# Fitting a minibinder to a DNA repair protein

How does a binder cover a patch of small, greasy side chains while satisfying the charges around it? That is the problem posed by this site on methylated-DNA--protein-cysteine methyltransferase from *Candidatus* Desulfovibrio trichonymphae, where helical alanines and leucine lie among acidic and basic residues.

Target sequence: MNRAEAEQGSSAGCPGEAGLFHAVVCTAVGRIHIEADTDAIHRLYFCGDKPRTSPSCAVLNEACAQTLAYINGKLRAFDLPVKTRGTPFQQAVWRELCAISYGQTRTYGEVAEHLGNRNRARAVGGAANANPVALIIPCHRMIGAKGALTGFAGGFAVKQALLDLEQRFNGGSATT

Starting 77-residue minibinder: MDEEILEELRELSENSAGISDFPEDIDVPFIFDLDGFSEEDLRRARKLAELIARRYGARAFEYYSKRLGSIFIFVAR

The structures and binding effects here are a prediction model's presumably reasonable guesses, not measurements. Each mutant makes two swaps in the binder, starting from the best design so far, and is compared with that design.

## Asp21Glu and Phe72Pro

Problem: What do a longer acid and a proline do in the binder's strands?

Solution: The mutant ranks far worse. Asp21 originally touches target Ala28, and Phe72 rests against target Ala65 and Leu68. No reliable pose emerges afterward, plausibly because proline removes the ring and disrupts strand hydrogen bonding.

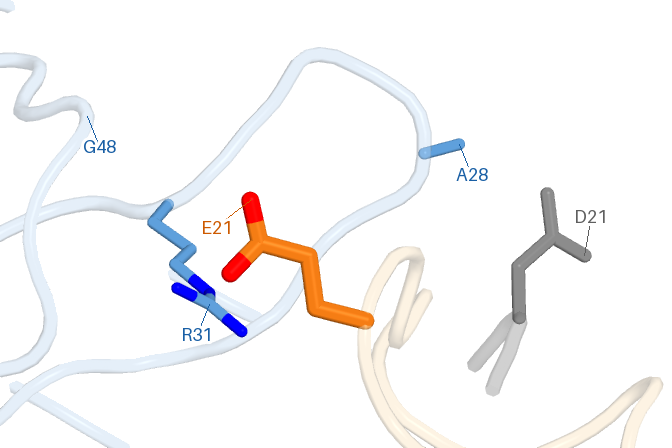
Asp21Glu overlaid on the earlier pose near target Ala28 and Arg31, with the old side chain gray, the new orange and target residues blue. In every panel, a dashed line is a polar contact in that particular model; the description keeps to bonds found in a majority of the models.

## Leu68Pro and Phe72Val

Problem: How do smaller nonpolar residues fare here?

Solution: The modelled interaction gets much weaker. Binder Leu68 normally reaches from a loop to target Ala65, Gln66, Ala69 and Leu75. The mutant cannot be placed with confidence, so lost helix coverage at both positions is only a likely explanation.

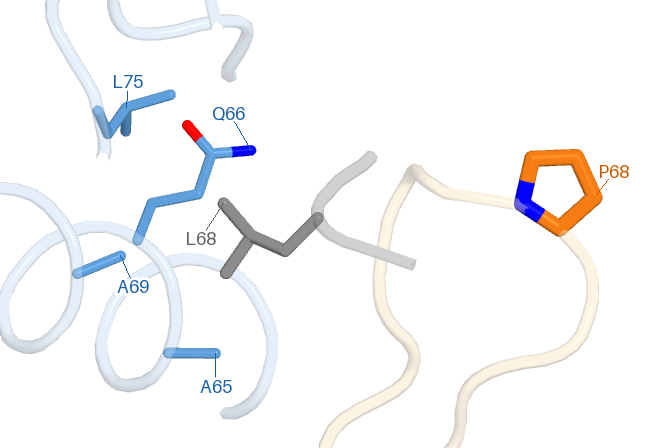
Leu68Pro overlaid on the earlier pose beside target Ala65, Gln66, Ala69 and Leu75.

## Ile31Phe and Phe72Met

Problem: What if one strand gains a ring and another loses one?

Solution: The predicted effect is negative. Phe31 keeps isoleucine's contacts with target Val25 and Leu68 and adds Cys64, while Met72 holds target Ala65 but loses Leu68. Binder Phe74 leaves Cys64, suggesting that the new ring displaces existing packing.

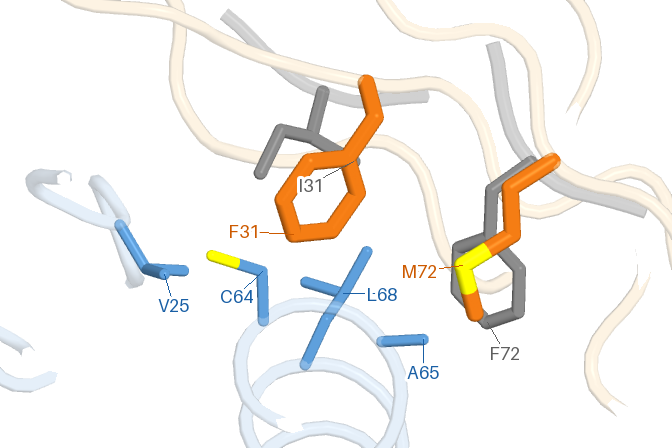
Ile31Phe and Phe72Met with target Val25, Cys64, Ala65 and Leu68.

## Leu68Thr and Phe74Tyr

Problem: What comes of introducing hydroxyl groups?

Solution: This mutant ranks lower. In a shifted pose, Thr68 retains target Gln66 and Ala69 but loses Ala65 and Leu75. Tyr74 trades target Cys64 for Ser56 and hydrogen-bonds to Asn61, which may not repay the lost nonpolar packing.

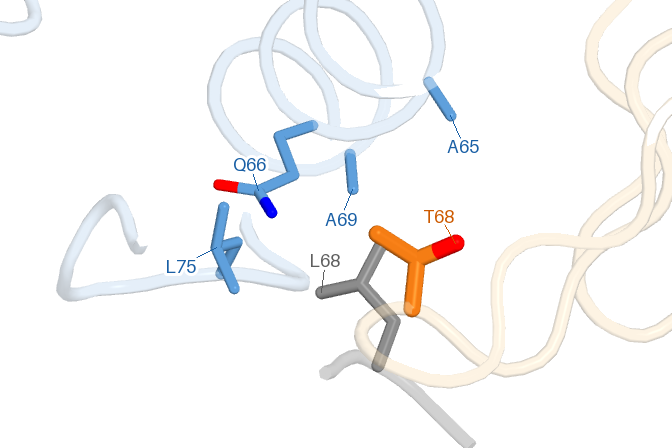
Leu68Thr with target Ala65, Gln66, Ala69 and Leu75.

## Ser20Arg and Phe74Arg

Problem: How does the site respond to two arginines?

Solution: The mutant is expected to be a weaker binder. Arg20 loses serine's faint contact with target Leu68. Arg74 hydrogen-bonds to target Ser56 instead of covering Asn61 and Cys64, and the pose shifts. A flexible, charged chain probably substitutes poorly for a flat ring.

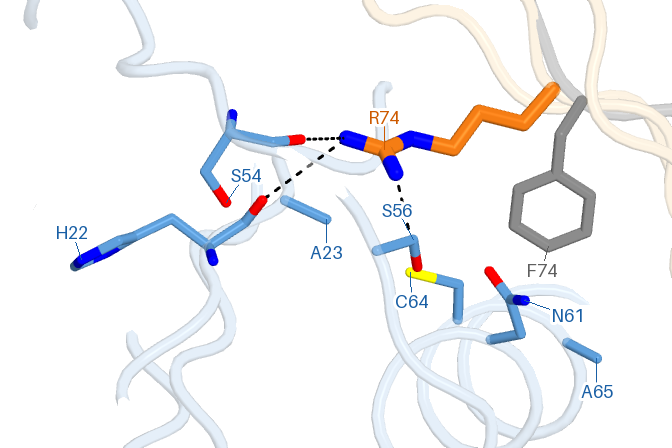
Phe74Arg near target Ser56, Asn61 and Cys64.

## Pro29Ser and Ala76Arg

Problem: What happens with serine in the second strand and arginine in the fourth?

Solution: The mutant ranks higher, and both swaps carry forward. Pro29 lay against target Val24, whereas Ser29 meets target Leu68. Arg76 grazes target Val24, Val25 and Lys50, where alanine had no steady partner.

The binder shifts, its Asp25 gaining a salt bridge to target Arg31 as its Asp35 loses one to Lys74. Removing proline may let the strand settle differently, though neither swap is tested alone.

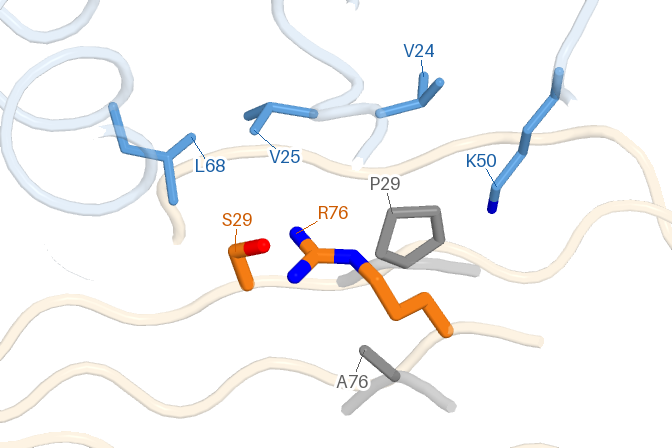
Pro29Ser and Ala76Arg near target Val24, Val25, Lys50 and Leu68, with the old binder overlaid on the new pose.

## Asp21Glu and Tyr63Trp

Problem: What does a longer acid do alongside a larger ring?

Solution: The modelled interaction gets stronger, and both swaps stay. Neither acid at position 21 has a steady target contact. Trp63 keeps tyrosine's packing against target Asn61 and Glu62 and its hydrogen bond to Glu62, while exchanging Ala65 for Ala58. Indole plausibly suits this helix by combining a broad face with a hydrogen-bond donor.

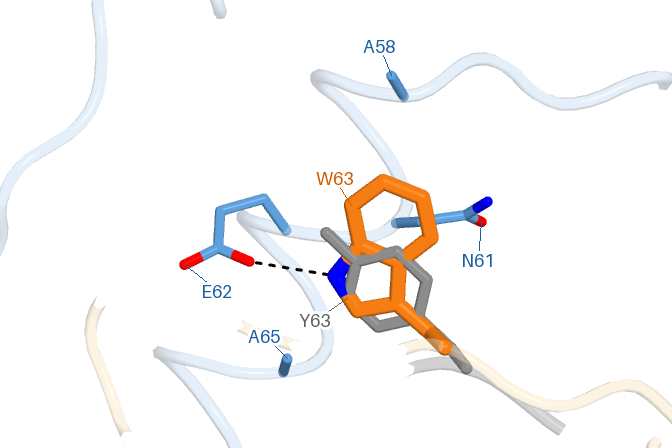
Tyr63Trp with target Ala58, Asn61, Glu62 and Ala65.

## Arg67Gly and Phe74Leu

Problem: What follows from trimming two large side chains?

Solution: The predicted effect is strongly negative. Arg67 touched target Asp79 and hydrogen-bonded to the Ala77 backbone; glycine's backbone bonds to target Glu62 instead. Leu74 only brushes target Cys64 and Leu68, where phenylalanine covered both and Ala65. The pose shifts, perhaps because both replacements lack reach.

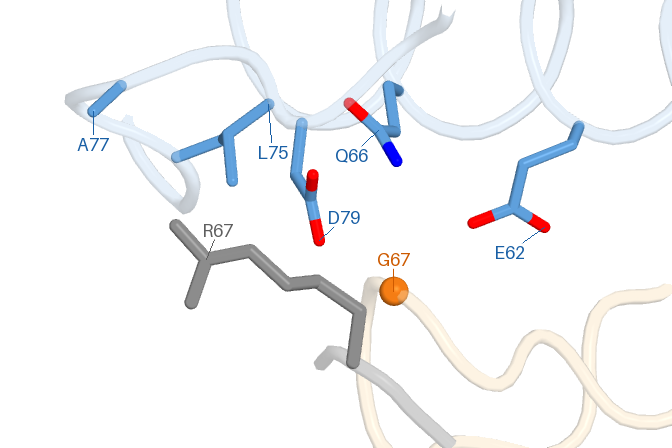
Arg67Gly with target Glu62, Ala77 and Asp79.

## Ala17Pro and Ser29Thr

Problem: How do a loop proline and a branched strand residue fare?

Solution: This mutant ranks better and becomes the best design so far. Thr29 sits against target Leu68, which serine was only skimming, while Pro17 gives up alanine's backbone hydrogen bond to target Asn72. The pose shifts, bringing binder Phe22 onto target Cys26 and Thr27. Threonine's preference for strands and proline's rigidity could both contribute.

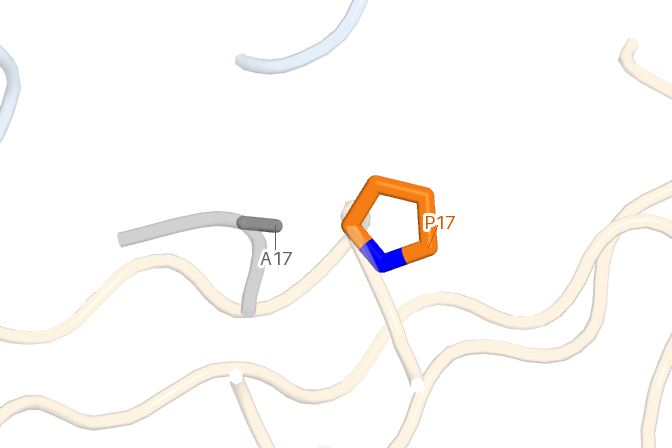
Ala17Pro, with the old binder overlaid on the new pose and no target residue near enough to draw.

## Asp33Glu and Arg67Trp

Problem: What if an acid lengthens and the loop arginine turns aromatic?

Solution: A much weaker binder is expected. Glu33 turns a marginal contact with target Lys74 into a salt bridge. Trp67 keeps target Ala77 and Asp79 and adds Gln66, but loses Thr175 and Thr176. The binder shifts and its Phe22 leaves target Cys26 and Thr27, so the cost may be spread across the interface.

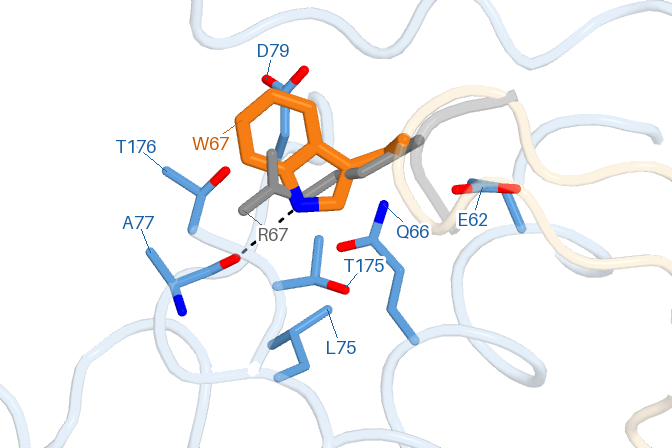
Arg67Trp with target Gln66, Ala77, Asp79, Thr175 and Thr176.

## Arg59Thr and Phe74Gln

Problem: How do neutral polar side chains behave at these positions?

Solution: The mutant ranks worse. Arg59 lay along target Thr53, Ser54 and Pro55, bonding to the Thr53 backbone; Thr59 scarcely reaches Thr53. Gln74 makes only glancing contacts in place of phenylalanine's packing against target Asn61, Cys64 and Ala65. Both swaps seem to loosen the fit.

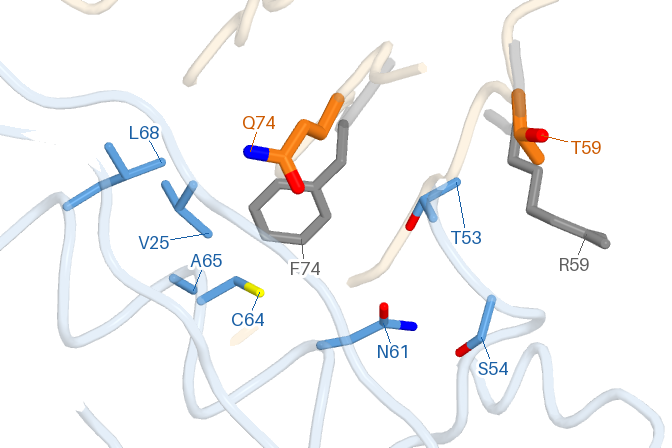
Arg59Thr and Phe74Gln with target Thr53, Ser54, Asn61, Cys64 and Ala65.

## Phe61Met and Phe74Glu

Problem: What happens when methionine and an acid replace two rings?

Solution: The design ranks far lower. Phe61 had covered target Thr53, Pro55 and Ser56, and Phe74 the nearby helix. There is no trustworthy new pose, but burying a charge against target Cys64 and Ala65 would probably be costly.

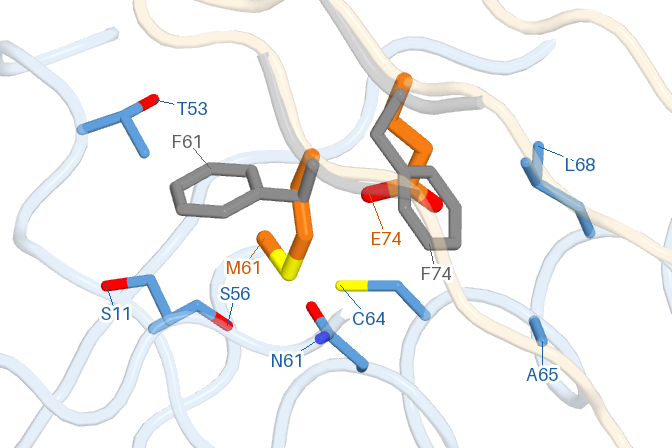
Phe61Met and Phe74Glu overlaid on the earlier pose near target Thr53, Ser56, Cys64 and Ala65.

## Asp27Asn and Trp63Tyr

Problem: What comes of neutralizing an acid and restoring tyrosine?

Solution: The modelled interaction gets weaker. Asn27 still touches target Cys26, but its hydrogen bond moves from that backbone to Val24's. Tyr63 keeps the bond to target Glu62 and gains Ala65, yet loses Gln8 and Ala58 as the pose shifts. This fits a preference for tryptophan without isolating it.

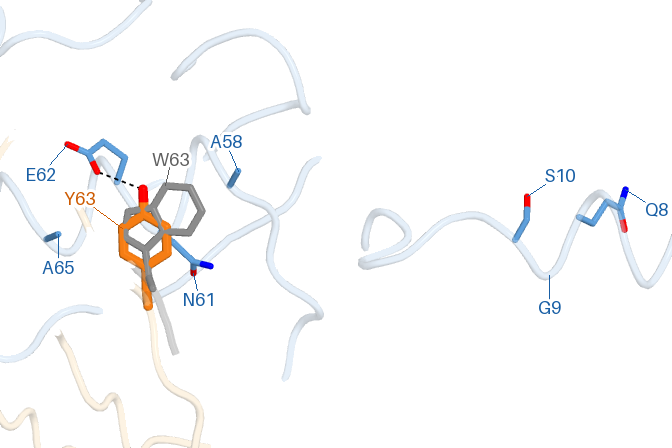
Trp63Tyr with target Gln8, Ala58, Glu62 and Ala65.

## Ser20Asn and Leu68Tyr

Problem: What do a strand amide and a loop aromatic bring?

Solution: The mutant ranks much worse. Asn20 hydrogen-bonds to the backbone of target Cys26, which serine only grazed. Tyr68 reaches target Leu75 but abandons Ala65, Gln66 and Ala69, suggesting that the ring fits poorly in leucine's place.

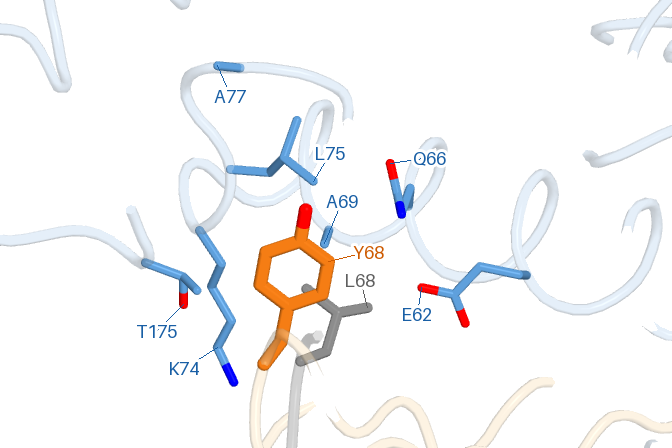
Leu68Tyr with target Gln66, Ala69 and Leu75.

## Phe72Tyr and Arg77Asp

Problem: What is the effect of an added hydroxyl and a reversed terminal charge?

Solution: The ranking is essentially unchanged, and neither swap is kept. Tyr72 stays on target Ala65 and adds a hydrogen bond to its backbone. Arg77 sat near like-charged target Arg52, while Asp77 forms a salt bridge with target Lys50. The contacts do not explain why these apparent gains make no difference.

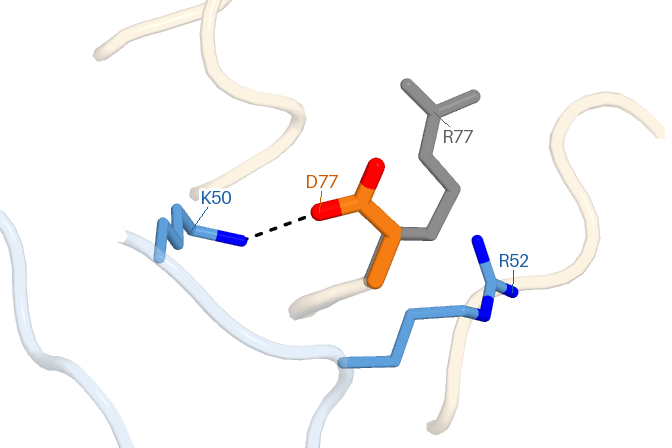
Arg77Asp with target Lys50 and Arg52.

## Ala17Pro, Asp21Glu, Pro29Thr, Tyr63Trp and Ala76Arg together

The best design overall carries these five swaps, ranks far better than the start and has a confidently predicted interface.

Final sequence: MDEEILEELRELSENSPGISEFPEDIDVTFIFDLDGFSEEDLRRARKLAELIARRYGARAFEWYSKRLGSIFIFVRR

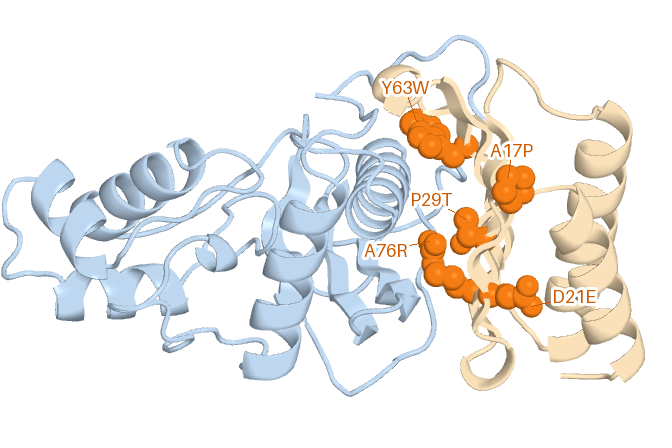
The final complex, with the target pale blue, the binder pale orange and side chains that differ from the start as orange spheres.

## What this target wants

Because swaps come in pairs, individual preferences are inferences. Against the target helix, the predictions favor leucine at binder position 68, phenylalanine at 74, phenylalanine or tyrosine at 72, and tryptophan at 63 donating a hydrogen bond to target Glu62.

Around that core, they favor the reach of binder Arg59 and Arg67 toward target loop backbones, Phe61 over target Pro55, Thr29 against target Leu68, and Asp25 paired with target Arg31.

They disfavor proline at binder positions 68 and 72, smaller, polar or charged replacements at 74, and glycine or tryptophan at 67. In these models, a new hydrogen bond or salt bridge seldom compensates for lost packing.